Designing a minibinder against an IscR family regulator

The target was an IscR family DNA-binding transcriptional regulator from Micromonosporaceae.

Target sequence: MAGNSRLTVAVHALCWLALAQRHGHTGLTSDQIAASLDSNPAAVRRALGPLRDAGMVAAGLGPGGGWSLCTPATGITLAEVYAAVEPGPVFALHPHQPRQDCPVGYGIAPVLDDIYDRVGRAVAGELSRRTIADVLDTVLRRHPLPVPWAGVPAPRDS

Starting binder sequence: MSEEEREKEAEIRINSAIIYARVFDIAKLSKKALEALKEELEELKEIAKAISGLSEYIESIEDLERKVEEEIKKA

All structures and binding outcomes here were computed, and none was measured.

The first candidate carried E9L, S16A and A21K in the binder's first helix. The starting design, our initial reference, could not be placed reliably on the target, so the old residues had no assignable partners. Relative to it, predicted binding deteriorated. The candidate had no dependable pose either, leaving no contacts to explain the loss.

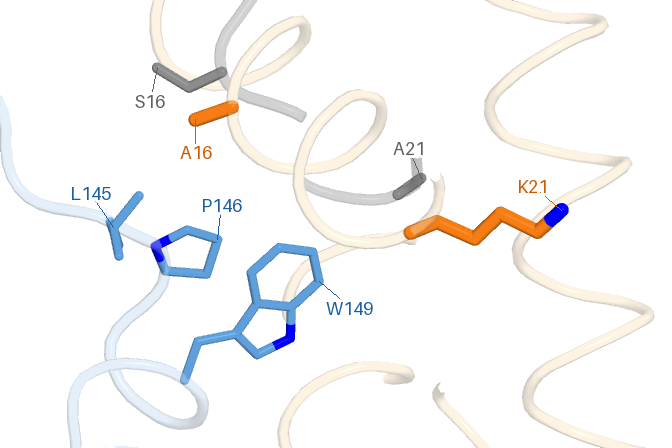
S16A and A21K near target L145, P146 and W149, with old side chains gray, new ones orange and target residues blue. Throughout, dashed lines are the polar contacts of just the one model drawn; only those that persist from model to model count as bonds in the text.

A21W and F24W in the first helix came with L37W in the second, again at positions with no known partners. With these in the reference, modelled binding weakened. The placement stayed uncertain, so added aromatic surface was apparently not enough to define a site.

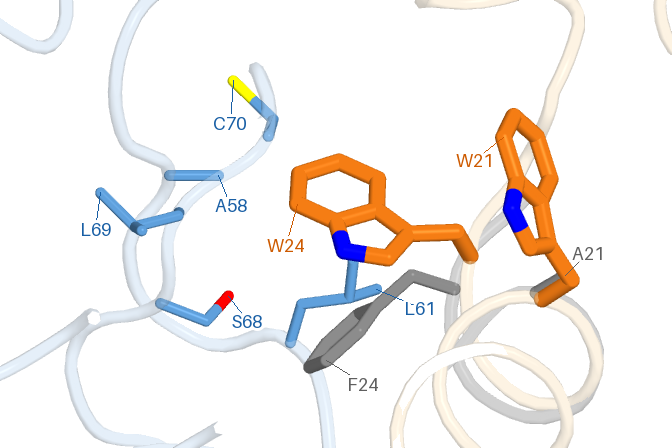
F24W and A21W near target A58, L61 and L69, with the old binder laid onto the new pose.

Next came Y20V in the first helix and A27S in the following loop, still on the unplaced starting design. Given these swaps, the model expected improved binding, and the candidate became the reference. It now had a defined pose, with binder V20 against target W149 and binder S27 making no lasting contact. A compact valine may fit beside that tryptophan more easily than tyrosine, though neither swap was tried alone.

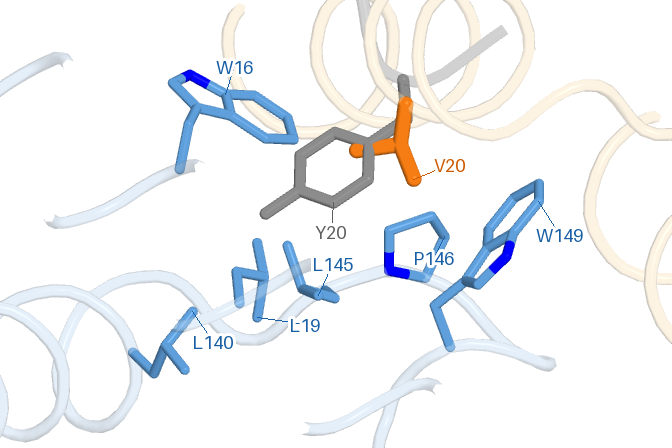
Y20V with target W16, L19, P146 and W149.

A17P, F24M and A33Q followed. In the first helix, binder A17 rested on target P146, and F24 sat among target W16, L19, A20, H23, H25 and W149. In the second, A33 lay against target P148. The predicted association was favored over the reference, and all three swaps were kept. The new residues had the same partners, so the contacts did not explain the gain. Flexible methionine might settle better among those rings, but the proline or glutamine could equally have contributed.

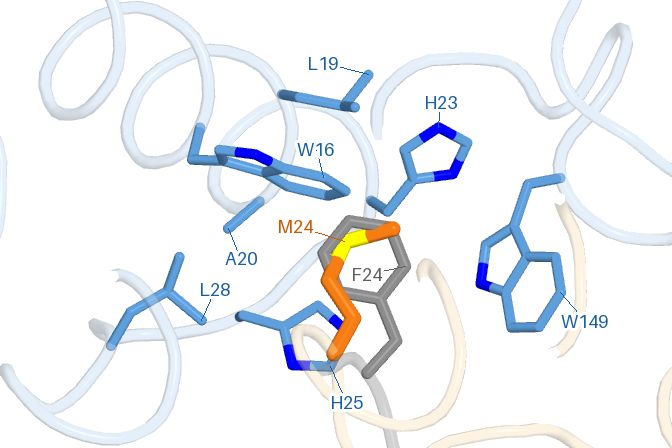
F24M among target W16, L19, A20, H23, H25 and W149.

K8R changed a first-helix residue with no steady partner, and D25G a loop residue that grazed target H25 and Q32. The computed verdict was a gain, and both went forward. Binder R8 stayed uninvolved and G25 brushed target W149, against which binder A21 now packed in place of I26. Glycine permits backbone angles that other residues resist, and may have let the loop resettle around the tryptophan.

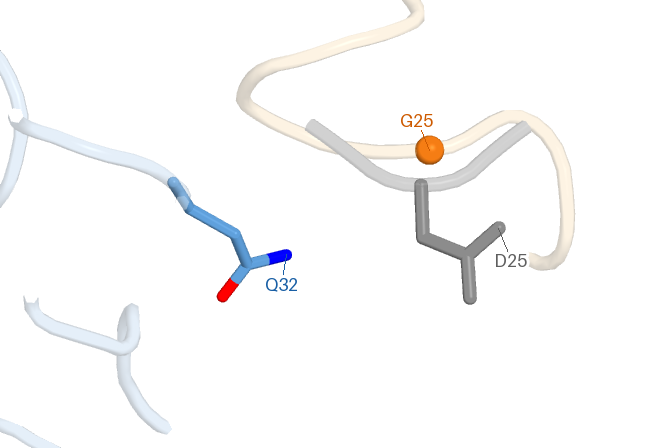
D25G beside target Q32.

The next candidate combined A21F and Q33N, at binder positions lying against target W149 and P148 respectively. Predicted binding deteriorated sharply, and the reference stood. Both new residues kept those partners, and binder M24 even picked up target L19, so the contacts gave no clear cause. Phenylalanine may have been too bulky for the alanine's space, or asparagine too short to substitute for glutamine.

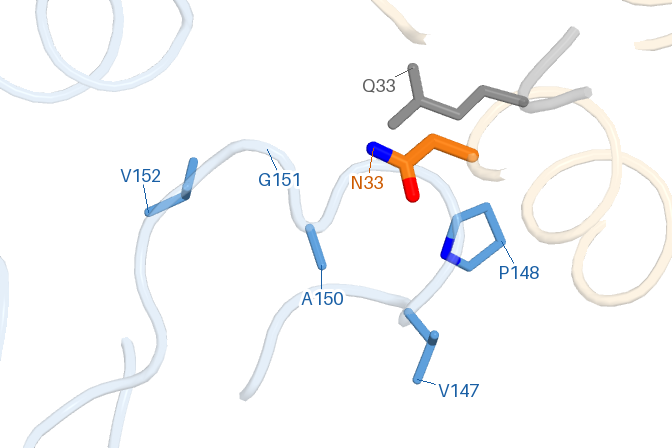
Q33N near target V147, P148 and A150.

P17Q came with the loop swaps K28E and L29F. Binder P17 had rested on target P146, K28 on target G24 and H25, and L29 on target P148 and W149. Introducing the three greatly weakened modelled binding, and they were dropped. Binder Q17 kept its partner and added hydrogen bonds to target W149 and the V147 backbone, while F29 kept the leucine's contacts. Binder E28, however, only skimmed its partners, and I26 replaced L37 against target W149. The new hydrogen bonds, which must compete with water, probably could not pay for the disturbed packing.

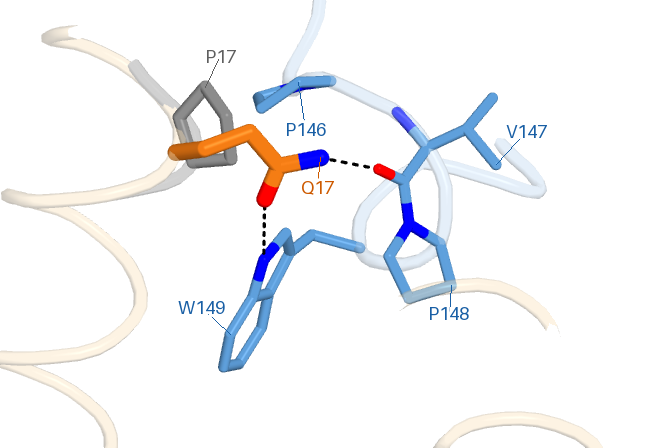
P17Q with target P146, V147, P148 and W149.

S16D, R22A and I26M were tried together. In the first helix, S16 had touched target P146 and R22 target A35, while loop residue I26 just reached target W149. The model expected much poorer binding, so the reference was retained. No reliable pose survived. Placing a charged aspartate against a proline ring could be costly, as could losing the arginine's contact, but the effects could not be separated.

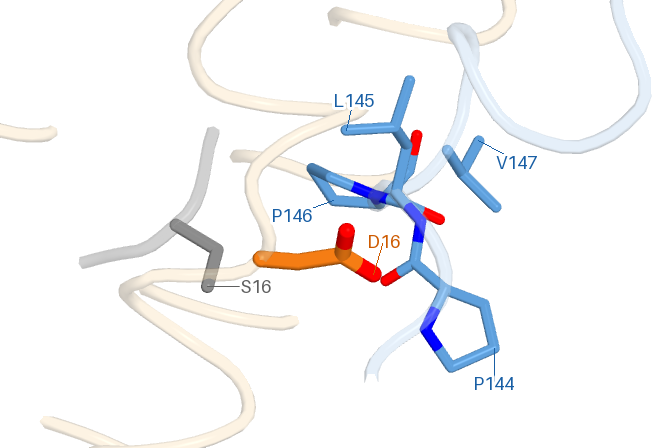
S16D near target P144, L145, P146 and V147, with the candidate laid onto the reference pose.

I12F altered a first-helix position with no steady contact, and L37F a second-helix position lying on target P148 and W149. For this binder, the predicted association was favored, and it became the reference. Binder F12 found no partner, and F37 kept the leucine's. Elsewhere, binder V20 gained target W16 and E40 gained target V147, while Q33 stopped packing against target P148. An aromatic ring suits proline and tryptophan neighbors, making F37 the likelier contributor, although it was not isolated.

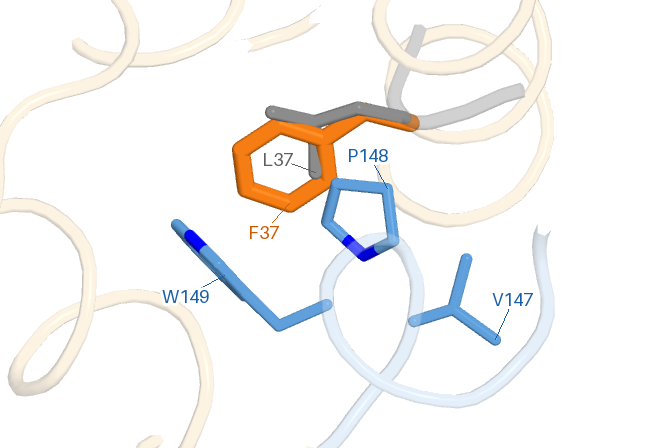
L37F with target V147, P148 and W149.

P17D and F37K replaced the binder rings that lay on target P146 and on target P148 and W149. The computed verdict was a heavy loss, and neither was kept. The binder could no longer be placed with confidence. This stretch of the target is largely nonpolar, and presumably offered nothing to compensate charged groups for shedding their water.

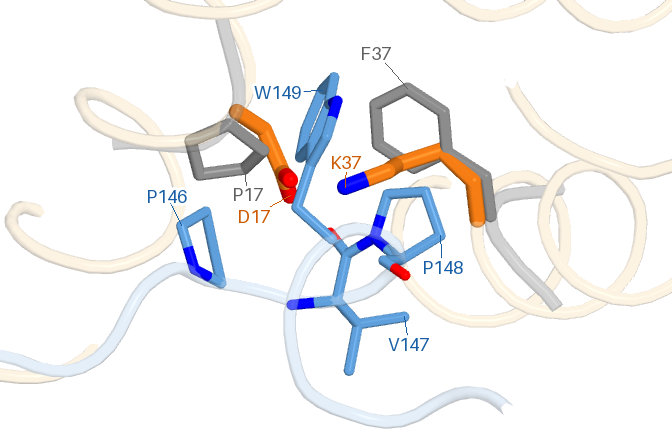
F37K and P17D near target P146, P148 and W149, with the candidate laid onto the reference pose.

The same two binder residues, facing the same target stretch, were then swapped as P17L and F37L. Predicted binding fell below that of the reference, which stayed. Both leucines kept their positions' partners. Binder I26 and Q33 gained packing on target W149 and P148 respectively, but M24 lost target A20 and E40 lost target V147. Nonpolar replacements were thus tolerated better than charges, though the shape of one or both rings seemed to matter too.

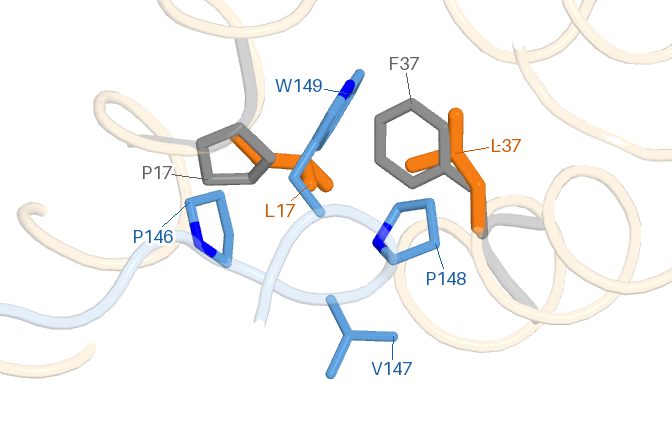
F37L and P17L with target P146, V147, P148 and W149.

F12Y and K28L came next. Binder F12 had no steady partner, and K28 lay along target G24 and H25. With both introduced, modelled binding improved, and the candidate took over as reference. Binder Y12 lightly touched target H143, and L28 covered the same residues as the lysine. Leucine may supply that packing without bringing a charge to the interface, though the tyrosine's small contact may also have helped.

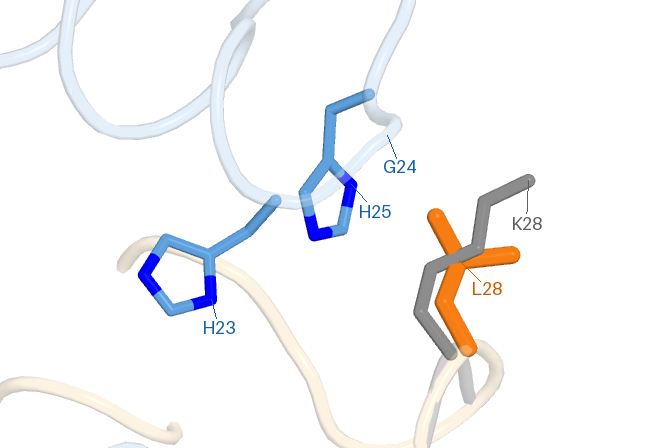
K28L beside target H23, G24 and H25.

Q33L and A36L both fell in the second helix, where Q33 by now hydrogen-bonded to the backbone of target P148 and A36 grazed target V147. Given this pair, expected binding was greatly diminished, and the candidate was set aside. It had no trustworthy pose. A leucine side chain cannot make that hydrogen bond, and extra bulk at position 36 may have crowded the target loop.

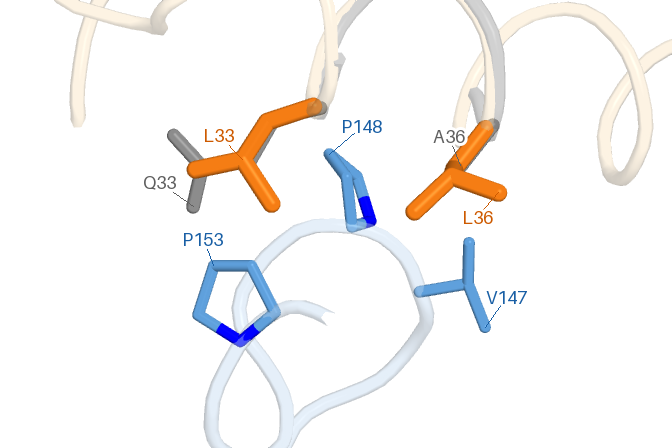
Q33L and A36L near target V147, P148 and P153, with the candidate laid onto the reference pose.

L28F changed the binder residue covering target G24 and H25, and K32Y a second-helix residue without a steady contact. The predicted association was disfavored, leaving the reference in place. Binder F28 kept the same partners and Y32 found none, while V23 lost its contact with target L28. The larger ring may have nudged the end of the first helix out of position.

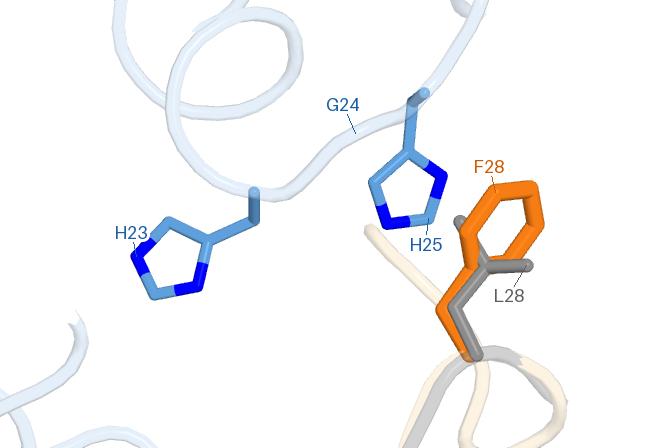
Binder swap L28F beside target H23, G24 and H25.

Y12N and G25M altered two light contacts, with target H143 and W149 respectively. The computed verdict was a large loss, and both were discarded. The pose became uncertain. Together with the earlier gain that included D25G, this suggested that the loop benefits from glycine's small size or flexibility, although losing the ring at position 12 could also have been responsible.

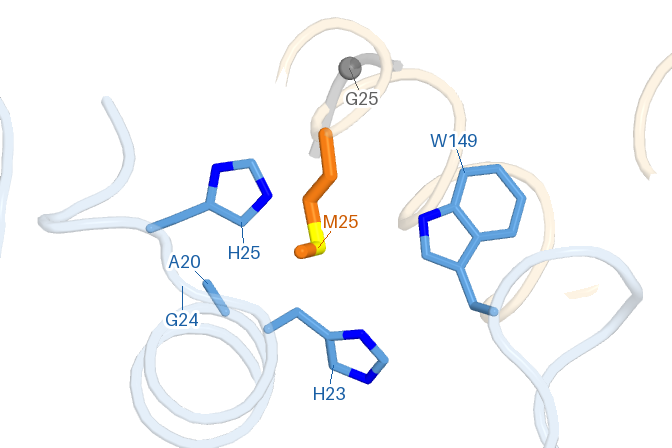
G25M near target H23, H25 and W149, with the candidate laid onto the reference pose.

P17L was also paired with L28K, changing the binder residues on target P146 and on target G24 and H25. Predicted binding deteriorated, and the reference held. Both replacements kept those partners, but binder S16 lost target P146 and V23 lost target S36. Both candidates containing P17L had fared worse, hinting that proline helps seat the first helix, but each also undid a swap from another successful candidate.

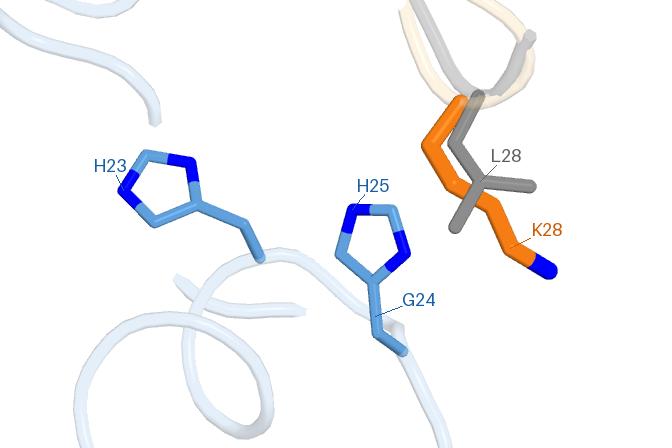
Binder swap L28K beside target H23, G24 and H25.

The best design was therefore the one completed by F12Y and K28L. It differed from the start by K8R, I12Y, A17P, Y20V, F24M, D25G, A27S, K28L, A33Q and L37F, had a confidently modelled interface, and was predicted to bind far better.

Final binder sequence: MSEEEREREAEYRINSPIIVARVMGISLLSKKQLEAFKEELEELKEIAKAISGLSEYIESIEDLERKVEEEIKKA

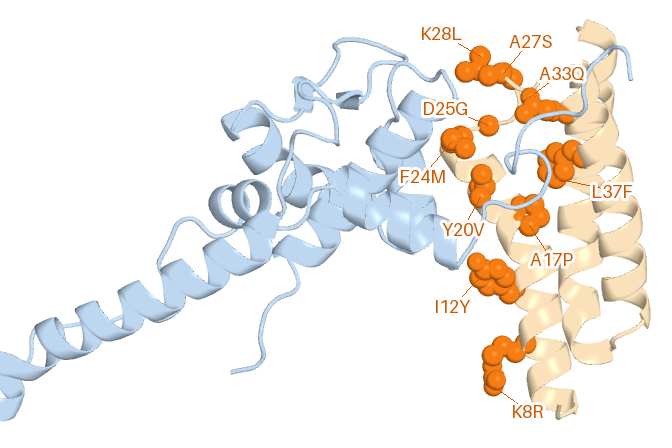
The final complex, with the target pale blue, the binder pale orange and side chains that differ from the start as orange spheres.

The predictions favored a closely fitted, mostly nonpolar surface around the target loop from P146 to W149. Binder S16 and P17 met target P146, compact V20 and A21 met target W149, and L29 and aromatic F37 covered target P148 and W149. Alongside them, binder E40 lay on target V147, and glutamine at 33 offered a hydrogen bond to the target P148 backbone. On the neighboring patch, nonpolar binder V23 and M24 packed against target W16 and made backbone hydrogen bonds to target Q32 and H25 respectively, while I19 rested on target S36. The preferred binder loop had glycine at 25 and leucine at 28.

The predictions disfavored candidates with charges at binder positions 16, 17, 28 or 37, added bulk at 21, 25 or 36, or a replacement for Q33. Because swaps always came in groups, these preferences remained inferences, but neither extra hydrogen bonds nor larger hydrophobic side chains were enough to ensure better predicted binding.